# Fitting an antibody to a charged face of a YgjP-like protein

How can an antibody hold a surface where flexible, positively charged side chains surround small hydrophobic patches and exposed backbone? Charges and polar groups give up water on binding and need compensation, while nonpolar groups need a close fit. This is the problem posed by our target, a YgjP-like metallopeptidase domain-containing protein from Bacillota. All structures and binding effects here are computed, and would need confirming by experiment.

Target sequence: MHNYTLIRSKRRTISLRIAQNCDVIVRAPLFCSKITIDKFVADHESWIEKHIKIKKNEPSIEELTKEQIKCLKIKAKKELTEKTRIYSEKIGLYPAYVKITSASRRFGSCTQKNGICYSYRLMLYPEKAIDYVVVHELCHLKHKNHQKPFYDLVKMHMPDYKQRDKLLKTATRIP

Starting antibody Fv: VH: QVQLQQPGTDLVKPGASVKLSCKASGYNLTNQNIHWVKQRPGQGLEWIGNIQLDSGDTNQNEKFKNKATLTVDKSSSTAYMHLSSLTSEDSAVYYCAIARFTLLYWGQGTTLTVSS VL: DIVMTQSQKFMSTSVGDRVSVTCKASQNIDDLVAWYQQKPGQSPKALIYSVDLRESGVPDRFTGSGSGTDFTLTISDVQSEDLTEYFCEQIDDDSVTFGGGTKLEIK

Predicted starting complex, target first:
Amino acid sequence: MHNYTLIRSKRRTISLRIAQNCDVIVRAPLFCSKITIDKFVADHESWIEKHIKIKKNEPSIEELTKEQIKCLKIKAKKELTEKTRIYSEKIGLYPAYVKITSASRRFGSCTQKNGICYSYRLMLYPEKAIDYVVVHELCHLKHKNHQKPFYDLVKMHMPDYKQRDKLLKTATRIP
Amino acid sequence: QVQLQQPGTDLVKPGASVKLSCKASGYNLTNQNIHWVKQRPGQGLEWIGNIQLDSGDTNQNEKFKNKATLTVDKSSSTAYMHLSSLTSEDSAVYYCAIARFTLLYWGQGTTLTVSS
Amino acid sequence: DIVMTQSQKFMSTSVGDRVSVTCKASQNIDDLVAWYQQKPGQSPKALIYSVDLRESGVPDRFTGSGSGTDFTLTISDVQSEDLTEYFCEQIDDDSVTFGGGTKLEIK
């Protein structure tokens, strides 16, 4: 069984992710037993091994120092919170809170309780892409899936969202 | 602007029940939570819970689950808090509020007095 | 449950001074801290959110700081209208929790 980093939070499910440095990260409910968590990790051993191999074979991307990450988190908190407030007023949808995270698989997420989280890594992208992620997560306050009504709402507020989404998939960090 | 209208005072007897109202007006209210906050004389602020105006979904402080019941009339954008089995410890100002990142819009509060 | 503790219920200060109101969380709360001012007979007024972001219209003399479990509201150049009560607050997915409050009084 792989060693893993355990992060407990208010959530209903256990989640499993492989970080860029190949660490196994497990997020679990506050009161979920260690035995249950260990069984979950053990049951997903083949998935873990596969995804560690994928991460080891990914092209190296720019390594950030701890100081660079700290600066990005400060910038992200200020700018993403402000952008979220601005777009919230335009769209008429208001999150319960905005958090900055170190997530590497997503630039943003929306909880069932309408909390919005952004990765500090989002600040490495063009402003148009950043604004798209903000609008995307705000639209999740109304639609918790990626079905047509969700994208219709995104398109209503940001007609060029497909072009902005491409910037997230092809762009490297803004110099 | 967003405004929250609350009755100014209510006087009730111990053991009775009361239903406090909070009428929201303004823009962008349909997906909003109304928060209820208790403040006893000379005391701090105590969060009771919230209710979403359009769905009626609630979150409540465990301390108040047997004391307060939150409801909403969606058509009038009015939230209600029903307080039961009133005692002198329920004498307080009760605020409603709407969050826009902080609890930004507050009612003026209803002063509830529970007295023989 | 998260507890927000303001250990100083009263603080004496003078107009023109610099004063710091502290708040301690019972566990790490990921910078979801706000500060409120409440004048007698009035509803609370939001000052600071996300530890150090100032609400619109709040004077520059109000600043927030801290991380993890320890948070501070600092008032530089205290004005007479600042001699009132301050509450910290945290929000998570399921709840809102206030500190017990700190009243600033004239020395």
């Amino acid at each position: 069984m792989h060693n893993y980093t355990l992060i407990r939070s208010k959530r209903r499910t256990i989640s499993l992710r492989i970080a860029q440095n190949c660490d196994v990260i497990v997020r679990a409910p506050l009161f979920c037993s260690k035995i249950t968590i260990d069984k979950f990790v053990a049951d997903h051993e083949s998935w873990i091994e596969k995804h560690i191999k994928i991460k080891k074979n990914e092209p190296s991307i720019e390594e950030l120092t701890k100081e660079q990450i700290k600066c990005l988190k400060i910038k992200a908190k200020k700018e993403l919170t402000e952008k979220t407030r601005i777009y919230s007023e335009k769209i008429g949808l208001y999150p319960a809170y905005v958090k900055i995270t170190s997530a590497s698989r997503r630039f943003g997420s929306c909880t069932q309780k309408n909390g919005i989280c952004y990765s500090y890594r989002l600040m490495l992208y063009p402003e148009k892409a950043i604004d798209y992620v903000v609008v995307h997560e705000l639209c999740h306050l109304k639609h918790k899936n990626h079905q047509k009504p969700f994208y219709d709402l995104v398109k209503m507020h940001m007609p060029d969202y497909k072009q902005r989404d491409k910037l997230l998939k092809t762009a490297t960090r803004i110099p | 602007q967003v405004q929250l209208q609350q009755p100014g005072t209510d006087l009730v007897k111990p053991g009775a029940s009361v239903k406090l109202s909070c009428k929201a007006s303004g823009y962008n209210l349909t997906n909003q939570n109304i928060h209820w906050v208790k403040q006893r004389p000379g005391q701090g602020l105590e969060w009771i819970g919230n209710i979403q105006l359009d769905s009626g979904d609630t979150n409540q402080n465990e301390k108040f689950k047997n004391k307060a019941t939150l409801t909403v009339d969606k058509s009038s954008s009015t939230a209600y808090m029903h307080l039961s089995s009133l005692t002198s410890e329920d004498s307080a100002v009760y605020y409603c509020a709407i969050a826009r990142f902080t609890l930004l819009y507050w009612g003026q509060g209803t002063t509830l007095t529970v007295s023989s | 449950d998260i507890v927000m503790t303001q250990s100083q219920k009263f603080m004496s200060t003078s107009v023109g001074d610099r004063v710091s109101v502290t708040c301690k969380a019972s566990q790490n709360i990921d910078d979801l801290v706000a500060w409120y001012q409440q004048k007698p007979g009035q509803s609370p007024k939001a000052l600071i959110y996300s530890v150090d972001l100032r609400e619109s219209g709040v004077p520059d003399r109000f600043t927030g700081s801290g991380s993890g479990t320890d948070f501070t509201l600092t008032i530089s150049d205290v004005q007479s209208e600042d001699l009132t009560e301050y509450f910290c607050e945290q929000i998570d997915d399921d709840s809102v929790t206030f500190g017990g409050g700190t009243k600033l009084e004239i020395k």

Antibody residues are labelled HC (heavy chain) or LC (light chain), and unlabelled residues belong to the target. Numbering is sequential along each chain. Each variant is compared with its parent, the best design up to that point.

## HC F101N + LC Y49W

HC F101, in CDR-H3, nestles among target T81, T84, R85, P95 and V98. Framework residue LC Y49 lies against T81 and R85 and hydrogen-bonds to the arginine. With both mutated, the binder is predicted to grip the target less well.

The asparagine only grazes R85 and A96. The tryptophan retains just T81, and the salt bridge from LC E55 to R85 disappears. Removing a well-seated ring and loosening the hold on R85 probably both cost something. The parent stays.

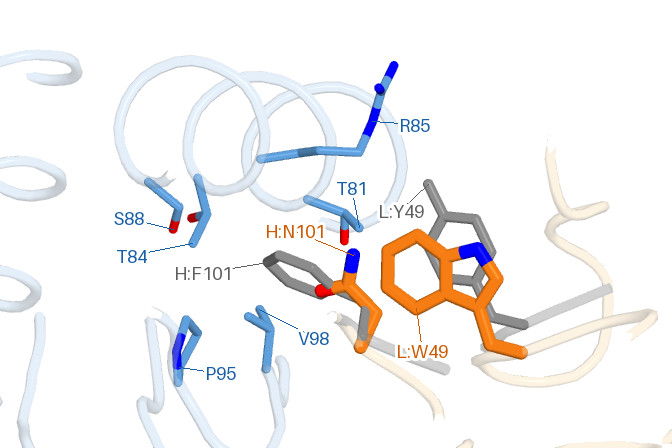
HC F101N + LC Y49W near target T81, T84, R85, P95 and V98, with old side chains in gray, new ones in orange and target residues in blue. Each close-up shows one of several predicted models, with close polar atoms joined by dashes; some don't hold up in repeat predictions, and the text doesn't count them.

## HC N31K + LC L32I

HC N31 touches target L93, while LC L32 rests against Y97 and K99. The computed comparison puts this variant below the parent, which is retained.

The isoleucine keeps the same partners. The lysine leaves L93 for K142, and LC D31 loses its salt bridge to K77. Adding positive charge beside a target lysine is a plausible liability, though the two mutations cannot be separated.

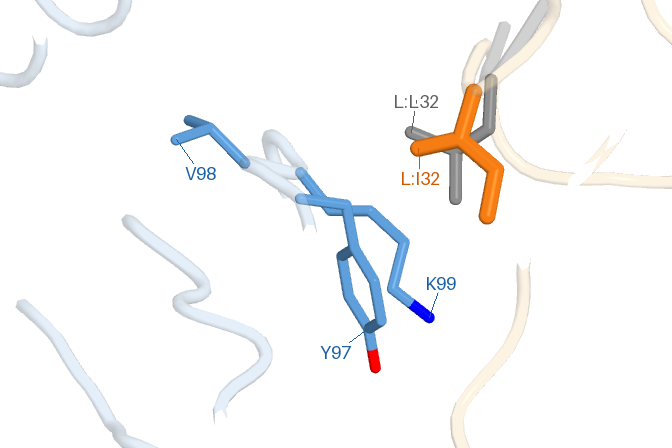
LC L32I beside target Y97, V98 and K99.

## HC Q32L + LC D30R

HC Q32 lies against target Y94, and LC D30 forms a salt bridge with K99. In the modelling, this variant falls far short of the parent and is discarded.

The leucine scarcely reaches Y94, and the arginine finds no stable partner. HC Y27 also lets go of E89, and LC D31 of K77. Reversing a charge next to K99 likely contributes, alongside the poorer fit at Y94.

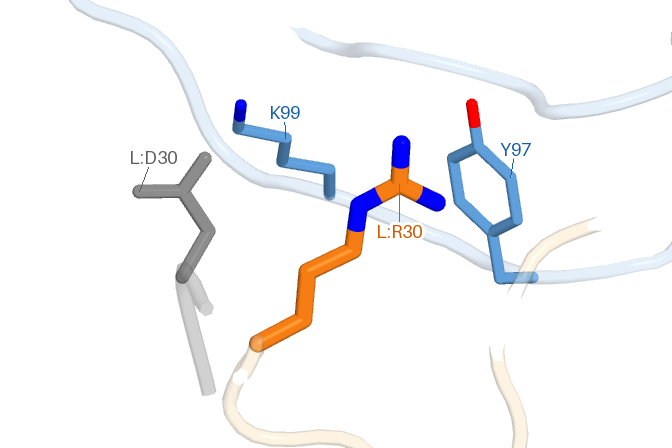
LC D30R near target Y97 and K99.

## LC D30N + LC L53F

LC D30 pairs with target K99, and LC L53, in CDR-L2, touches only T81. Together these mutations improve predicted affinity, and the variant becomes the parent.

The asparagine still contacts K99, without a salt bridge. The phenylalanine spreads across K77, K78 and T81. Lysines have long hydrocarbon stems, so covering them with a ring may explain the gain. The heavy chain's contacts also shift: HC N31 gains hydrogen bonds to N114 and L141, while HC Y27 releases E89. Neither mutation can take sole credit.

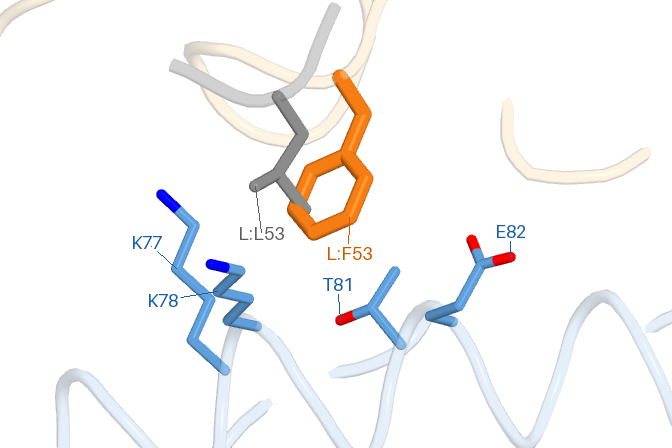
LC L53F beside target K77, K78, T81 and E82.

## HC Q32Y + LC F53K

HC Q32 now only brushes target Y94, while LC F53 covers K77, K78 and T81. With this pair, the binder is expected to hold the target far more weakly, so the parent stands.

The variant cannot be placed on the target with confidence, leaving no new contacts to interpret. A lysine facing K77 and K78 could be repelled, and the tyrosine might crowd its loop, but both ideas are conjecture.

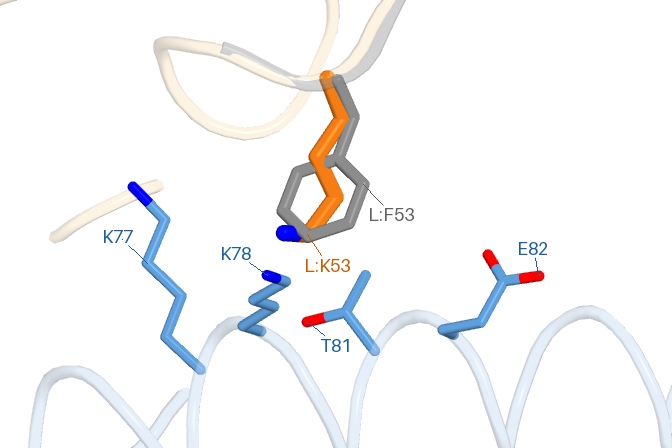
LC F53K near target K77, K78, T81 and E82, with the variant laid onto the parent's pose.

## LC L32I + LC S50T

LC L32 contacts target Y97 and K99, and the backbone of LC S50 hydrogen-bonds to K77. The prediction ranks this variant behind the parent, and it is set aside.

The isoleucine again preserves its contacts. The threonine touches K77, but the backbone hydrogen bond is gone. Both new residues branch close to the backbone, which may disturb local geometry. LC L32I has now appeared in two weaker variants, though never alone.

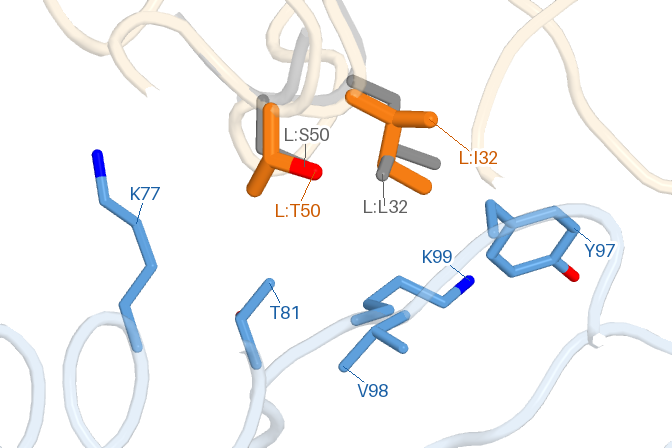
LC L32I + LC S50T near target K77, T81, Y97 and K99.

## LC D31R

LC D31, in CDR-L1, forms a salt bridge with target K77. The single mutant is predicted to underperform the parent by a wide margin and is dropped.

The arginine puts its positive charge close to K77. With no second mutation involved, the likely explanation is straightforward: attraction has become repulsion.

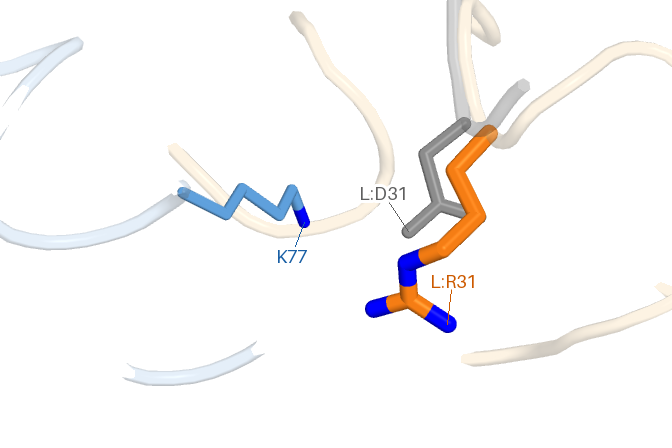
LC D31R next to target K77.

## HC N28D + HC N33S

HC N28 sits against target G92 and Y94, and HC N33 makes only glancing contact with K113. These mutations leave predicted affinity about where it was, and the parent is kept.

The aspartate, similar in shape to asparagine, keeps both neighbours, while the serine has no lasting contact. New backbone hydrogen bonds appear elsewhere, including one between HC F101 and A96, without a net benefit. Extra contacts in a model do not guarantee improvement.

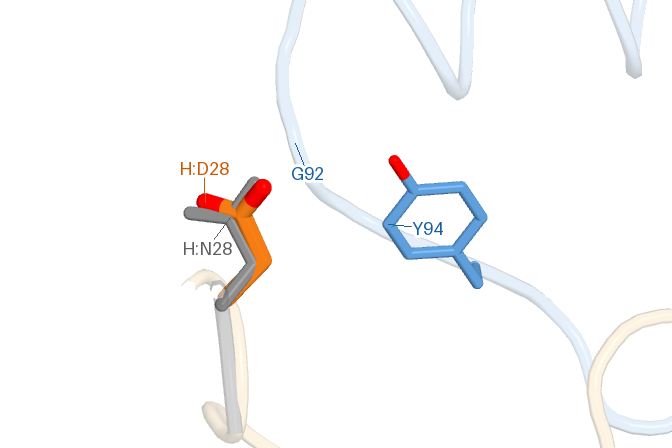
HC N28D beside target G92 and Y94.

## HC T102G

HC T102, in CDR-H3, lies just within reach of target A96. With glycine here, the binder is predicted to grip more tightly, and the mutation is carried forward.

The backbones of HC G102 and HC F101 both hydrogen-bond to that of A96, although the phenylalanine trades contact with V98 for Y94. Glycine has no side chain and adopts conformations that threonine resists, which probably lets the two loops lie closer together.

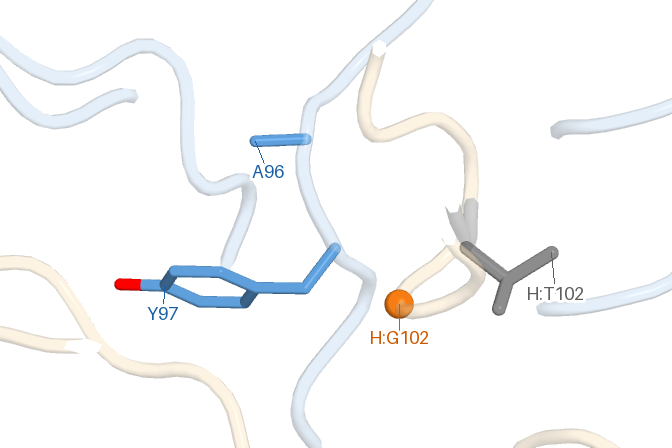
HC T102G beside target A96 and Y97.

## HC N31Y + HC N33W

HC N31 hydrogen-bonds through its backbone to target N114 and also bonds to the backbone of L141. HC N33 skims K113 and N114. The computed comparison favors this variant, making it the new parent.

The tyrosine keeps the N114 bond, settles against L93 and L141, and hydrogen-bonds to the backbone of Y94. The tryptophan lies along K113 and bonds to the backbone of Q112. Each aromatic combines a broad surface with a polar group, which seems to suit this mix of hydrocarbon and exposed backbone. Their individual shares are unknown.

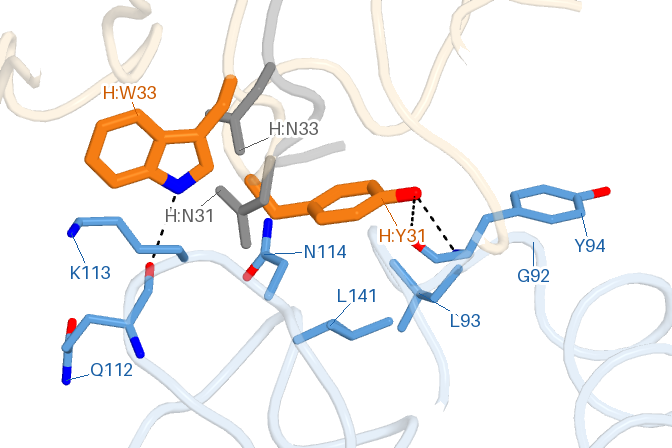
HC N31Y + HC N33W among target L93, Y94, Q112, K113, N114 and L141.

## HC Y31S + LC Y49D

HC Y31 spans target L93 and L141 and bonds to Y94 and N114. LC Y49 hydrogen-bonds to R85. As modelled, the variant underperforms the parent and is not kept.

The serine hydrogen-bonds to N114 and L141 but gives up the hydrophobic contacts. The aspartate gains a salt bridge to R85, yet LC S50, LC D52 and LC F53 all lose hold of K77. The new charge pair apparently cannot repay these losses.

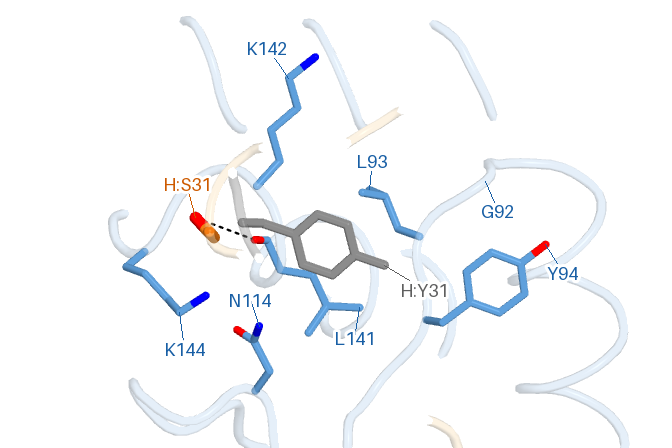
HC Y31S near target L93, Y94, N114 and L141.

## LC N30E

LC N30 leans against target K99. Glutamate leaves predicted affinity essentially unchanged, so asparagine stays.

The glutamate touches K99 without forming a salt bridge. Since the earlier move from aspartate to asparagine was also tolerated, negative charge appears optional here.

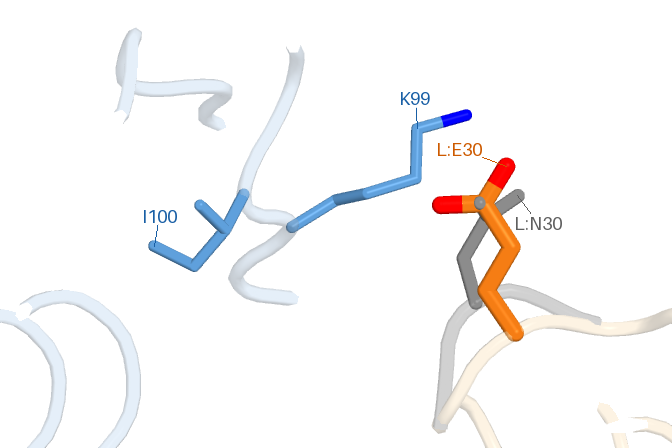
LC N30E beside target K99 and I100.

## HC F101Y + LC D92F

HC F101 contacts target T84, R85, S88, P95 and V98, while LC D92 is only marginally in touch with Y97. With these mutations, the modelled grip weakens, and the parent remains.

The tyrosine keeps the backbone bonds to P95 and A96 but exchanges T84 and V98 for Y94. The new phenylalanine reaches K99, while neighbouring LC D93 loses its hydrogen bonds to Y97 and T111. The added hydroxyl may fit poorly, the CDR-L3 ring may displace useful contacts, or both.

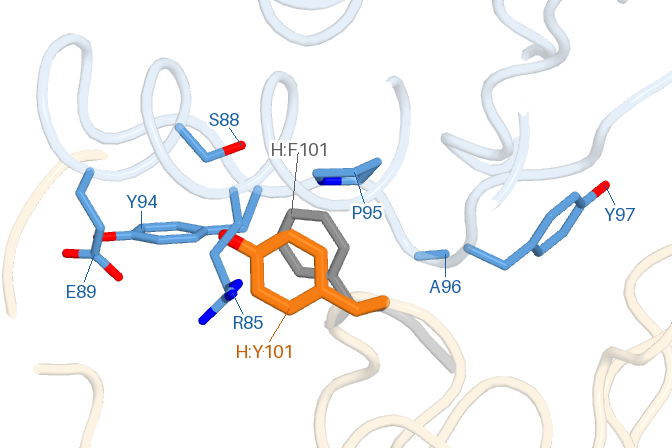
HC F101Y among target R85, S88, Y94, P95 and A96.

## HC G102K + LC S50E

HC G102 bonds backbone to backbone with target A96, and the LC S50 backbone bonds to K77. This variant ranks far below the parent in predicted binding and is rejected.

The glutamate retains the K77 bond and adds one to T81. The lysine loses the A96 bond, and HC Y31 slips away from L93 and Y94. A side chain at HC 102 probably blocks the close approach of the loops, consistent with the threonine result, although the glutamate may share responsibility.

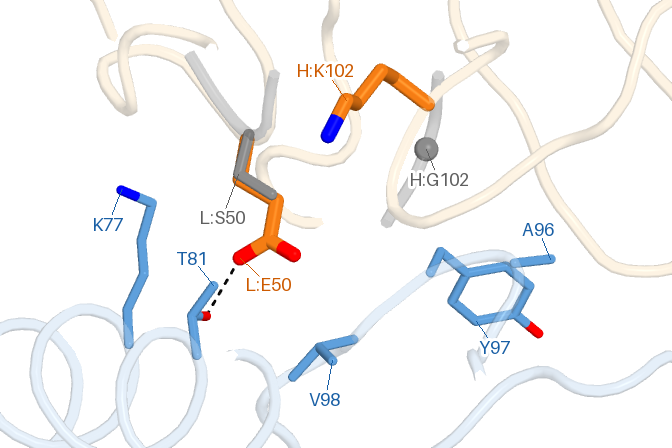
HC G102K + LC S50E near target K77, T81, A96 and V98.

## The resulting design

The best design carries HC N31Y + HC N33W + HC T102G + LC D30N + LC L53F. It is predicted to bind far better than the starting antibody, with a confidently modelled interface.

Final sequence: VH: QVQLQQPGTDLVKPGASVKLSCKASGYNLTYQWIHWVKQRPGQGLEWIGNIQLDSGDTNQNEKFKNKATLTVDKSSSTAYMHLSSLTSEDSAVYYCAIARFGLLYWGQGTTLTVSS VL: DIVMTQSQKFMSTSVGDRVSVTCKASQNINDLVAWYQQKPGQSPKALIYSVDFRESGVPDRFTGSGSGTDFTLTISDVQSEDLTEYFCEQIDDDSVTFGGGTKLEIK

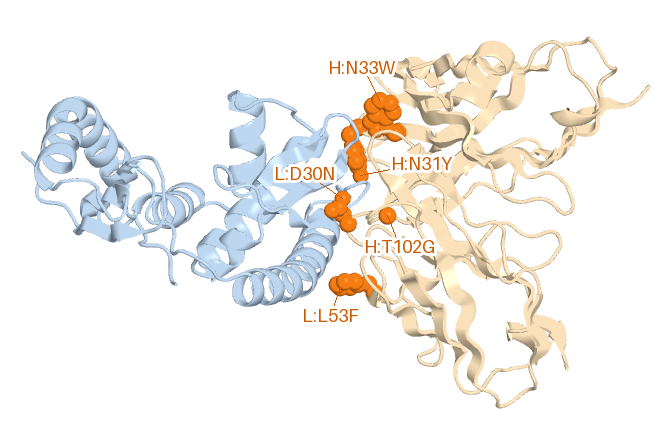
The final complex, with the target in pale blue, the binder in pale orange and side chains that differ from the start as orange spheres.

## What this target wants

At the centre, the predictions favor phenylalanine at HC 101, seated among target T84, R85, S88, P95 and V98, followed by glycine at HC 102 for backbone pairing with A96. They also favor flanking aromatics, each introduced as part of a pair: HC Y31 against L93 and L141, HC W33 along K113, and LC F53 over K77 and T81.

The favored polar contacts centre on target K77, held by the LC D31 and LC D52 carboxylates and the LC S50 backbone. LC Y49 bonds to R85, and LC D93 to Y97 and T111. LC 30 accepts either asparagine or glutamate.

The predictions argue against positive charge facing the target's lysines, most clearly at LC 31. They also discourage a side chain at HC 102, replacing HC F101, and gaining one contact at the expense of an established network.